The target is the MmcQ-like protein.

Target sequence: MMTHKELEEYLLGFPNTWLDFPFGEGTSVYKVGHKETGEGKMFGLIADGSDPLRVSLKCDPQLAETLREKYESVQPGYHLNKKHWNTIICTGQLPDEEIKDLARLSYNLVAS

Starting minibinder: QEKKDEKARKAKARKKEIMRLMAKFFEILKDAGMSPTLREILLEVLRRFLNNDNDFDDDDDEYFDDD

In silico complex, binder last:
């Protein structure tokens, strides 16, 4: 299973992204937008020190509902809008490749 | 007749929502890196929507992204 650093590197690999801590040091927030001005929106959030790793991603509401029905490890967004956000507990139920695909979908939703 | 008009109105709204959802997912499905598993899940979402007469959820732009 991928580590926080591996997932972070994947998230920051998308264009025009940066790491921020708008909610404090315990929560890593990944934003996309205009890096040069700091104007951007969150597309990912990692709960620092979580074991299993916990990542929150924006998701189309219909897809989000279907994912929650199929996977116990996919839950409504923790402290986030539950219609548009899932929190994924990285237990291995979803393979790392699928979590990365969901991260890319979140990036595309927010960046568009 | 009012019941028939209501059914026609719901069918038109459903068709519009299906077209909106298909357009939204079409861009995702064009992603060459998308895994087969996630593609099948997206297709399942579309199948469920096509087969579910009472799913009229609107996609509002409400979220807590910057809270």
């Amino acid at each position: 299973m991928m580590t926080h650093k591996e997932l972070e590197e994947y998230l920051l690999g998308f264009p025009n992204t940066w790491l921020d801590f708008p909610f404090g040091e315990g929560t890593s927030v990944y934003k996309v937008g205009h890096k040069e001005t700091g104007e951007g929106k969150m597309f990912g959030l990692i709960a620092d020190g979580s074991d299993p790793l916990r990542v929150s991603l924006k998701c189309d509401p219909q897809l989000a509902e279907t994912l929650r029905e199929k996977y116990e490890s996919v839950q409504p967004g923790y402290h986030l809008n539950k219609k548009h956000w899932n929190t994924i507990i990285c237990t291995g139920q979803l393979p790392d490749e699928e979590i990365k695909d969901l991260a890319r979908l979140s990036y595309n939703l927010v960046a568009s | 007749q009012e019941k028939k008009d209501e059914k026609a109105r719901k069918a038109k709204a459903r068709k519009k929502e299906i077209m909106r959802l298909m357009a939204k997912f079409f861009e995702i499905l064009k992603d060459a890196g998308m895994s087969p598993t996630l593609r099948e899940i997206l297709l399942e979402v579309l199948r469920r929507f096509l087969n579910n007469d009472n799913d009229f959820d609107d996609d509002d732009d409400e979220y807590f992204d910057d809270d």

All structures and changes in binding described here were computed, and none was checked by experiment.

## Design 1

Phe25→Lys + Ser35→Asn altered the binder's first helix and the following loop. The starting design could not be placed reliably on the target, so neither residue had known partners. The variant ranked worse and also lacked a dependable placement, leaving no contacts to explain why.

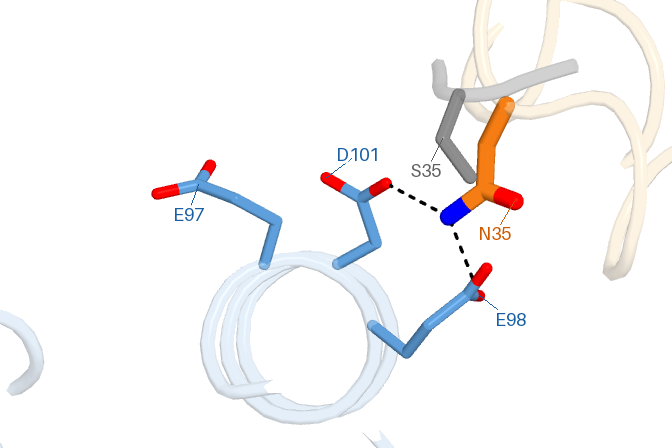
Ser35→Asn with target Glu97, Glu98 and Asp101, showing the old side chain in gray, the new in orange and the target's residues in blue. Each close-up shows one of several predicted models, with close polar atoms joined by dashes; the text follows the consensus of the predictions, so the two can differ.

## Design 2

Asp31→Glu + Asp59→Glu lengthened two acidic loop residues, neither with a defined contact. Predicted binding was reduced. The binding mode remained uncertain, and the starting design stayed the incumbent, the best so far.

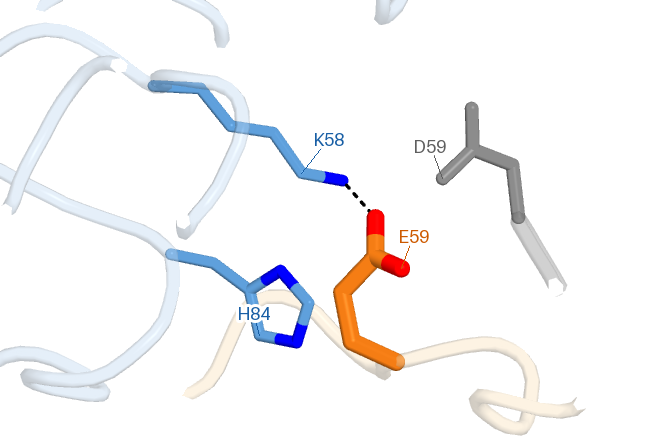
Asp59→Glu with target Lys58 and His84, the old binder overlaid on the new pose.

## Design 3

Asp59→Arg + Tyr63→His changed a loop residue and one in the third helix, again without known partners. Predicted binding was essentially unchanged. Neither new side chain engaged the target consistently, and neither was kept.

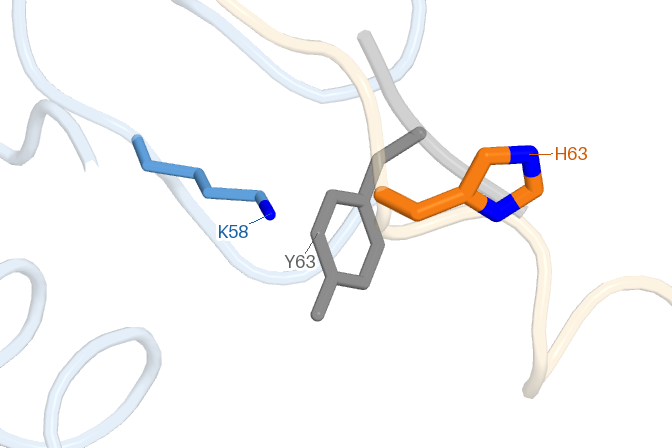
Tyr63→His with target Lys58, the old binder overlaid on the new pose.

## Design 4

Leu38→Met + Asn54→Phe fell in the second helix and the loop beyond it, where no contacts could yet be assigned. This design scored far above the incumbent and replaced it. The binder now had a credible pose, with Met38 lying against target Glu98, Asp101 and Leu102, while Phe54 had no stable partner. Flexible methionine may fit well between the leucine and the acids' carbon stems, but the mutations were not tested separately.

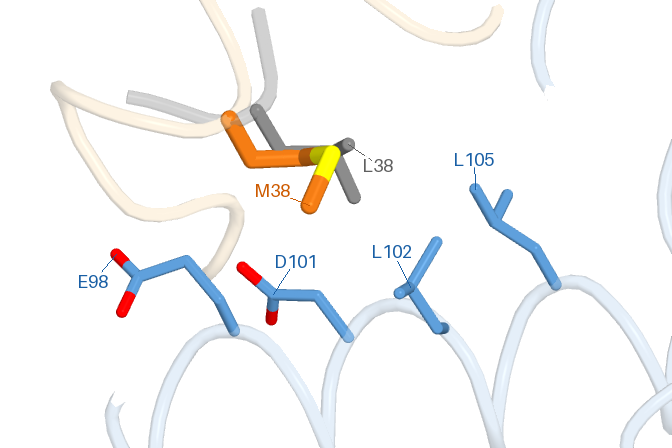
Leu38→Met with target Glu98, Asp101, Leu102 and Leu105.

## Design 5

Arg48→His replaced a second-helix residue that formed salt bridges with target Glu65 and Glu69 and a hydrogen bond to Thr66. Predicted binding was greatly reduced, and the pose became unreliable. Histidine is shorter and mostly neutral, so it probably could neither span these partners nor balance their charge.

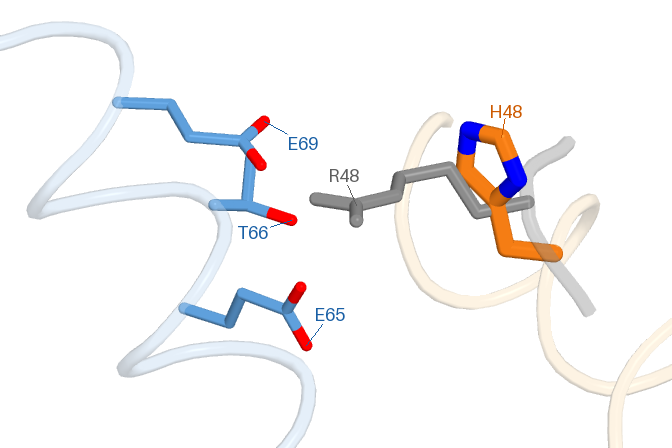
Arg48→His with target Glu65, Thr66 and Glu69.

## Design 6

Thr37→Val + Val45→Leu both lay in the second helix, where Thr37 rested against target Glu98 and Val45 against Gln62, Leu63 and Thr66. The pair ranked far worse, with no trustworthy placement. Losing a hydroxyl beside an acid, or crowding a snug site with leucine, could each have been responsible.

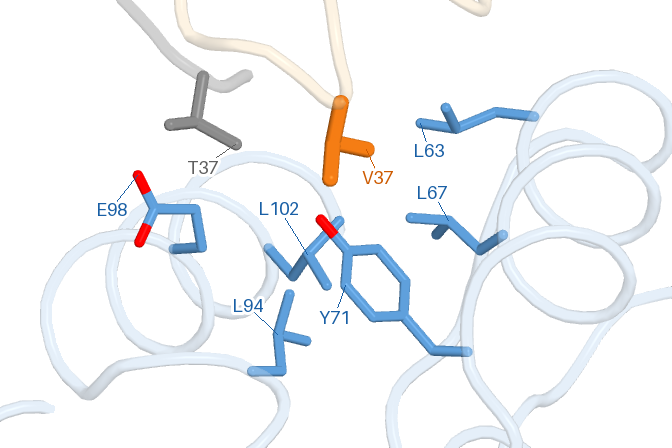
Thr37→Val with target residues including Leu94, Glu98 and Leu102, the variant overlaid on the earlier design's pose.

## Design 7

Asp65→Leu removed a third-helix charge that only grazed target Leu80. Predicted binding improved, and this became the incumbent. Leu65 found no lasting partner, and binder Glu44 lost its contact with target Thr66, so the contacts did not explain the gain.

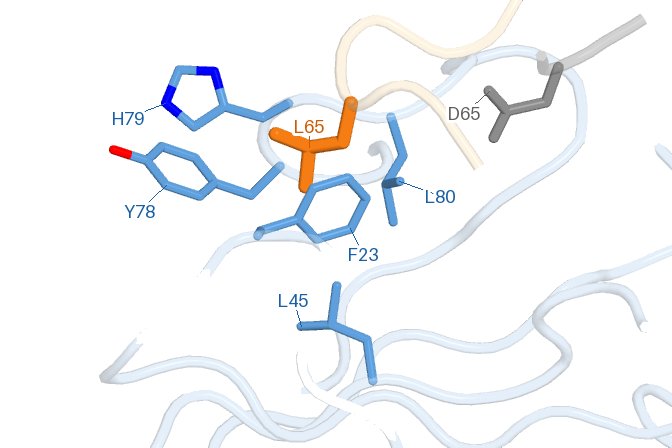
Asp65→Leu with target Phe23, Leu45, Tyr78, His79 and Leu80, the old binder overlaid on the new pose.

## Design 8

Glu17→Leu + Asp59→Glu changed first-helix and loop residues that had no persistent target contacts. The design ranked better, and both mutations were carried forward. Leu17 remained unengaged, Glu59 brushed target Lys83, and binder Asp57 gained a salt bridge to that lysine. The acidic loop may have settled closer to this positive charge, though neither mutation could be credited alone.

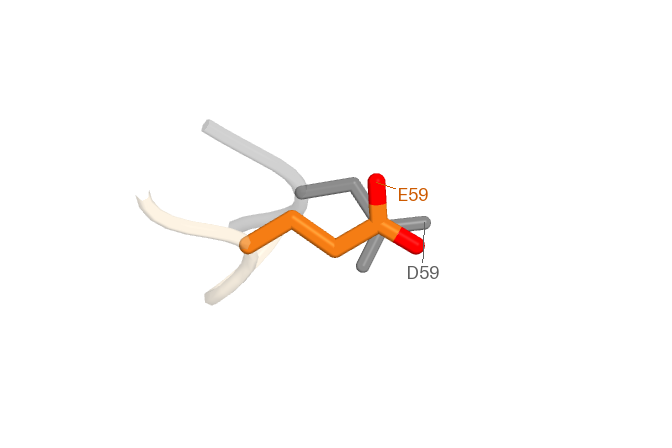
Asp59→Glu, with no target residue near enough to draw.

## Design 9

Lys24→Arg + Met34→Phe altered a first-helix residue salt-bridged to target Asp60 and a loop residue nestled against target Asp101 and Leu105. The result scored far below the incumbent and could not be positioned with confidence. Arginine preserves the charge, making the rigid ring the likelier cause, but this pair could not settle that.

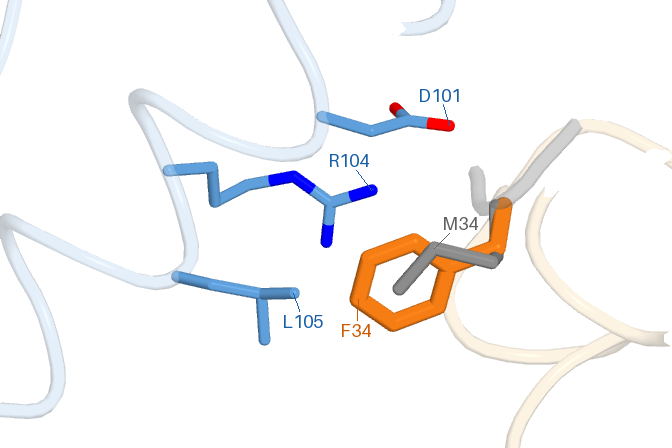
Met34→Phe with target Asp101, Arg104 and Leu105.

## Design 10

Met22→Arg + Met34→Phe combined a first-helix position lacking regular contacts with the methionine beside target Asp101 and Leu105. The combination was expected to hurt binding badly. Arg22 found no partner, while Phe34 additionally reached target Arg104, which also hydrogen-bonded to the backbone of binder Ala32. The pose shifted: binder Lys24 lost its bridge to target Asp60, and binder Phe25 left target Asp60 and Leu63. The local gains apparently did not cover these losses.

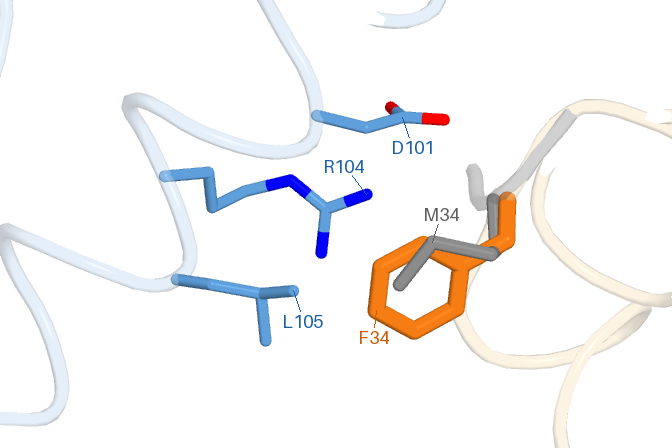
Met34→Phe beside target Asp101, Arg104 and Leu105.

## Design 11

Met34→Phe + Asp66→Asn again replaced the methionine touching target Asp101 and Leu105, along with an unengaged third-helix acid. Predicted binding was sharply reduced. Phe34 added target Arg104, Asn66 met target Phe23, and binder Phe56 reached target Pro61 and Gln62. However, the binder moved and shed the same Lys24 and Phe25 contacts, pointing toward the shared mutation.

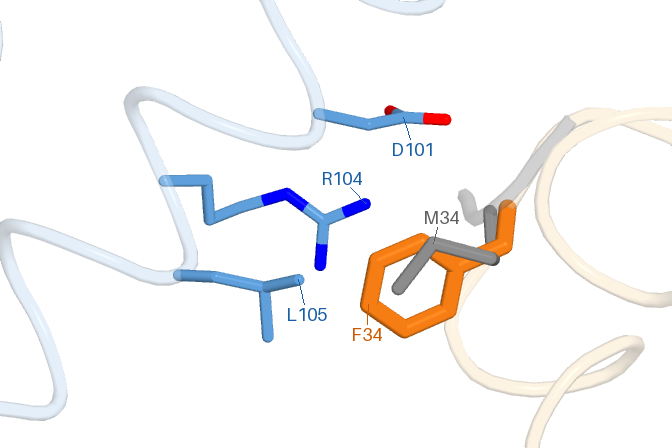
Met34→Phe near target Asp101, Arg104 and Leu105.

## Design 12

Lys24→Arg + Ser35→Thr involved the salt bridge to target Asp60 and a loop serine that hydrogen-bonded to target Glu98 and Asp101, the latter also through its backbone. The design scored level with the incumbent, which stayed. Arg24 kept the bridge, and Thr35 kept the hydrogen bonds while leaning on target Glu97 and Glu98. Binder Glu44 also gained contact with target Thr66 and a salt bridge to Lys70. Preserving the charge and hydroxyl probably explained the tolerance.

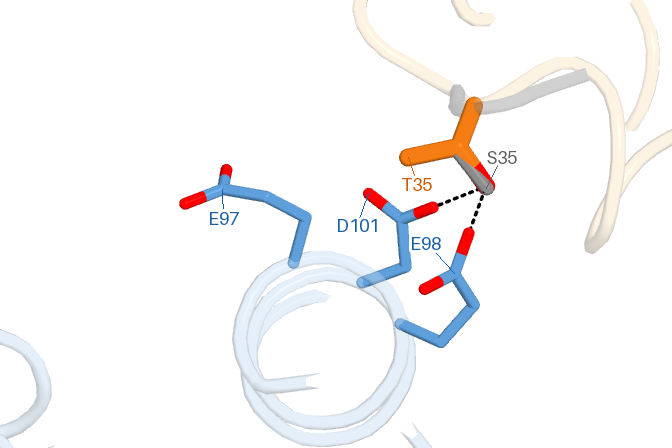
Ser35→Thr with target Glu97, Glu98 and Asp101.

## Design 13

Leu21→Val + Met34→Phe shortened a first-helix residue at the fringe of target Gln62 and replaced the methionine against target Asp101 and Leu105. It ranked far worse. Val21 had no steady partner, and Phe34 again extended to target Arg104. The shifted pose made new contacts, including binder Leu65 with target Leu80, but once more broke those of binder Lys24 and Phe25, the likely cost.

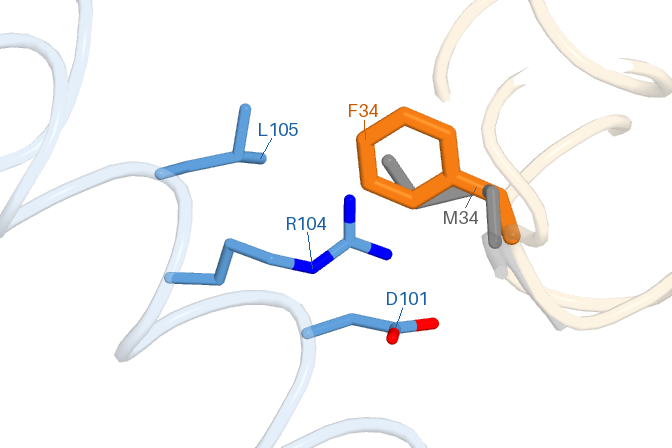
Met34→Phe alongside target Asp101, Arg104 and Leu105.

## Design 14

Met34→Phe alone tested the loop position against target Asp101 and Leu105. Predicted binding was greatly reduced. The ring kept both partners and added target Arg104, yet binder Lys24 and Phe25 again lost their hold on target Asp60 and Leu63. This mutation was therefore sufficient for a loss like those in designs 9, 10, 11 and 13. A bulky ring probably cannot settle where flexible methionine does without prying the first helix away.

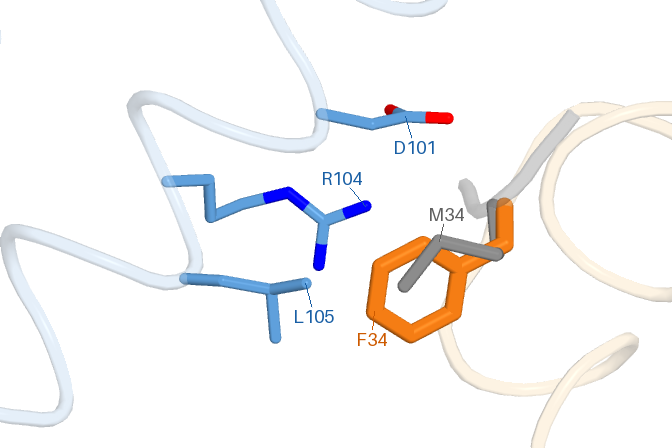
Met34→Phe and target Asp101, Arg104 and Leu105.

## Design 15

Asp5→Leu + Gly33→Ser changed an unengaged first-helix residue and a loop glycine that skimmed target Asp101 and Arg104. The pair was expected to make little difference and was not kept. Leu5 made no regular contact, while Ser33 hydrogen-bonded to target Arg104. An exposed hydrogen bond may gain little over one to water.

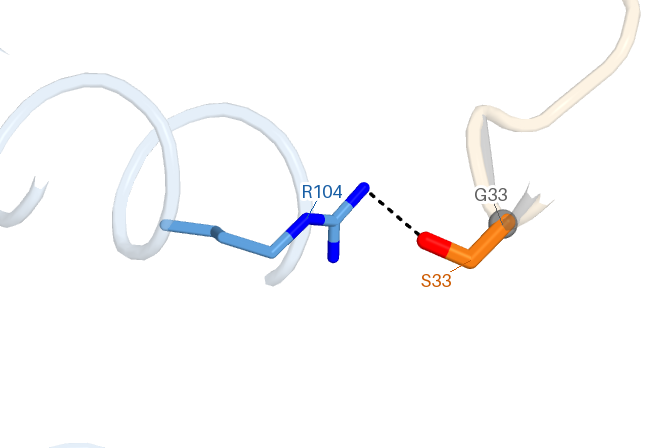
Gly33→Ser with target Arg104.

## Design 16

Ile41→Asp replaced a second-helix side chain seated among target Leu67, Lys70 and Tyr71. The variant scored far below the incumbent, and its placement became uncertain. Despite the nearby lysine, this site seemed to need nonpolar bulk, and burying a carboxylate would be costly.

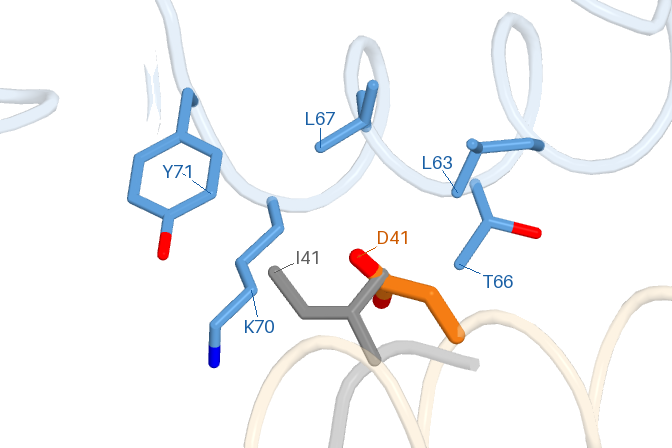
Ile41→Asp with target Leu63, Thr66, Leu67, Lys70 and Tyr71, the variant overlaid on the earlier design's pose.

## Design 17

Phe49→Ala removed a second-helix ring lying against target Gln62. Predicted binding was strongly reduced. Ala49 no longer held that contact, binder Phe25 lost target Leu63, and binder Asp57 lost target Lys83. Gains elsewhere, including a salt bridge from binder Glu44 to target Lys70, did not compensate. The ring probably braced the surrounding interface as well.

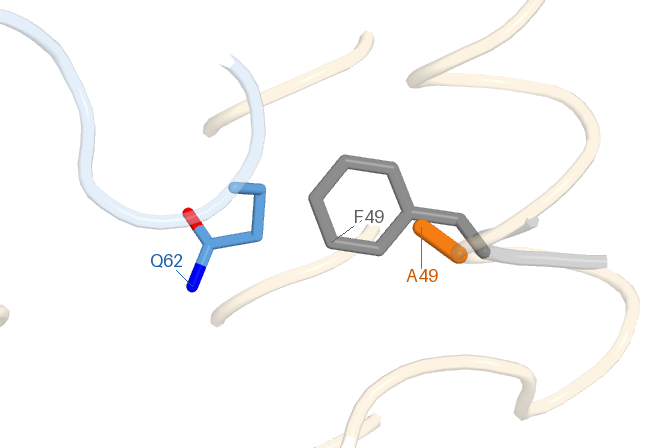
Phe49→Ala with target Gln62.

## The final design

Design 8 was the overall best and ranked far above the start, with a confidently predicted interface. It carried Glu17→Leu + Leu38→Met + Asn54→Phe + Asp59→Glu + Asp65→Leu.

Final sequence: QEKKDEKARKAKARKKLIMRLMAKFFEILKDAGMSPTMREILLEVLRRFLNNDFDFDDEDDEYFLDD

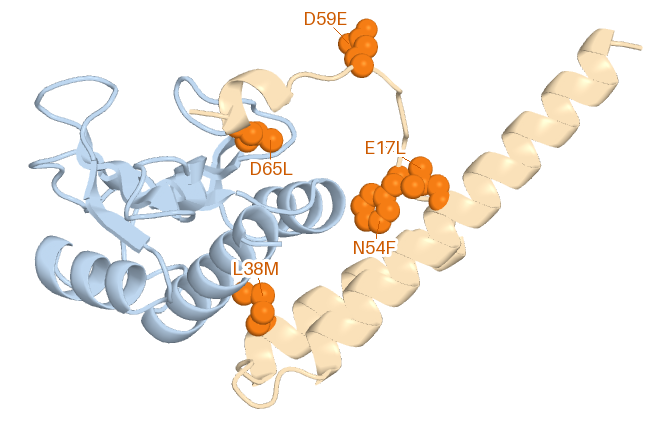
The final complex, with the target pale blue, the binder pale orange and side chains differing from the start as orange spheres.

The predictions favored a nonpolar binder face across the target's helices. Its second helix supplied Met38 against target Leu102, Ile41 against Leu67 and Tyr71, Leu42 and Val45 against Leu63, and Phe49 against Gln62. Around these, binder Phe25 covered target Asp60, Gln62 and Leu63, binder Ile28 and Met34 met target Leu105, and binder Phe54 now lay against target Gln62 and Glu65.

Polar partners completed the modelled interface: binder Arg48 for target Glu65 and Glu69, lysine or arginine at 24 for target Asp60, and serine or threonine at 35 for target Glu98 and Asp101. Binder Asp31 and Asp57 paired with target Arg104 and Lys83, although neither was tested alone.

The predictions argued against phenylalanine at binder position 34, an acid at 41, histidine at 48, alanine at 49, and valine at 37 combined with leucine at 45. They favored preserving the whole interface over adding contacts at its expense.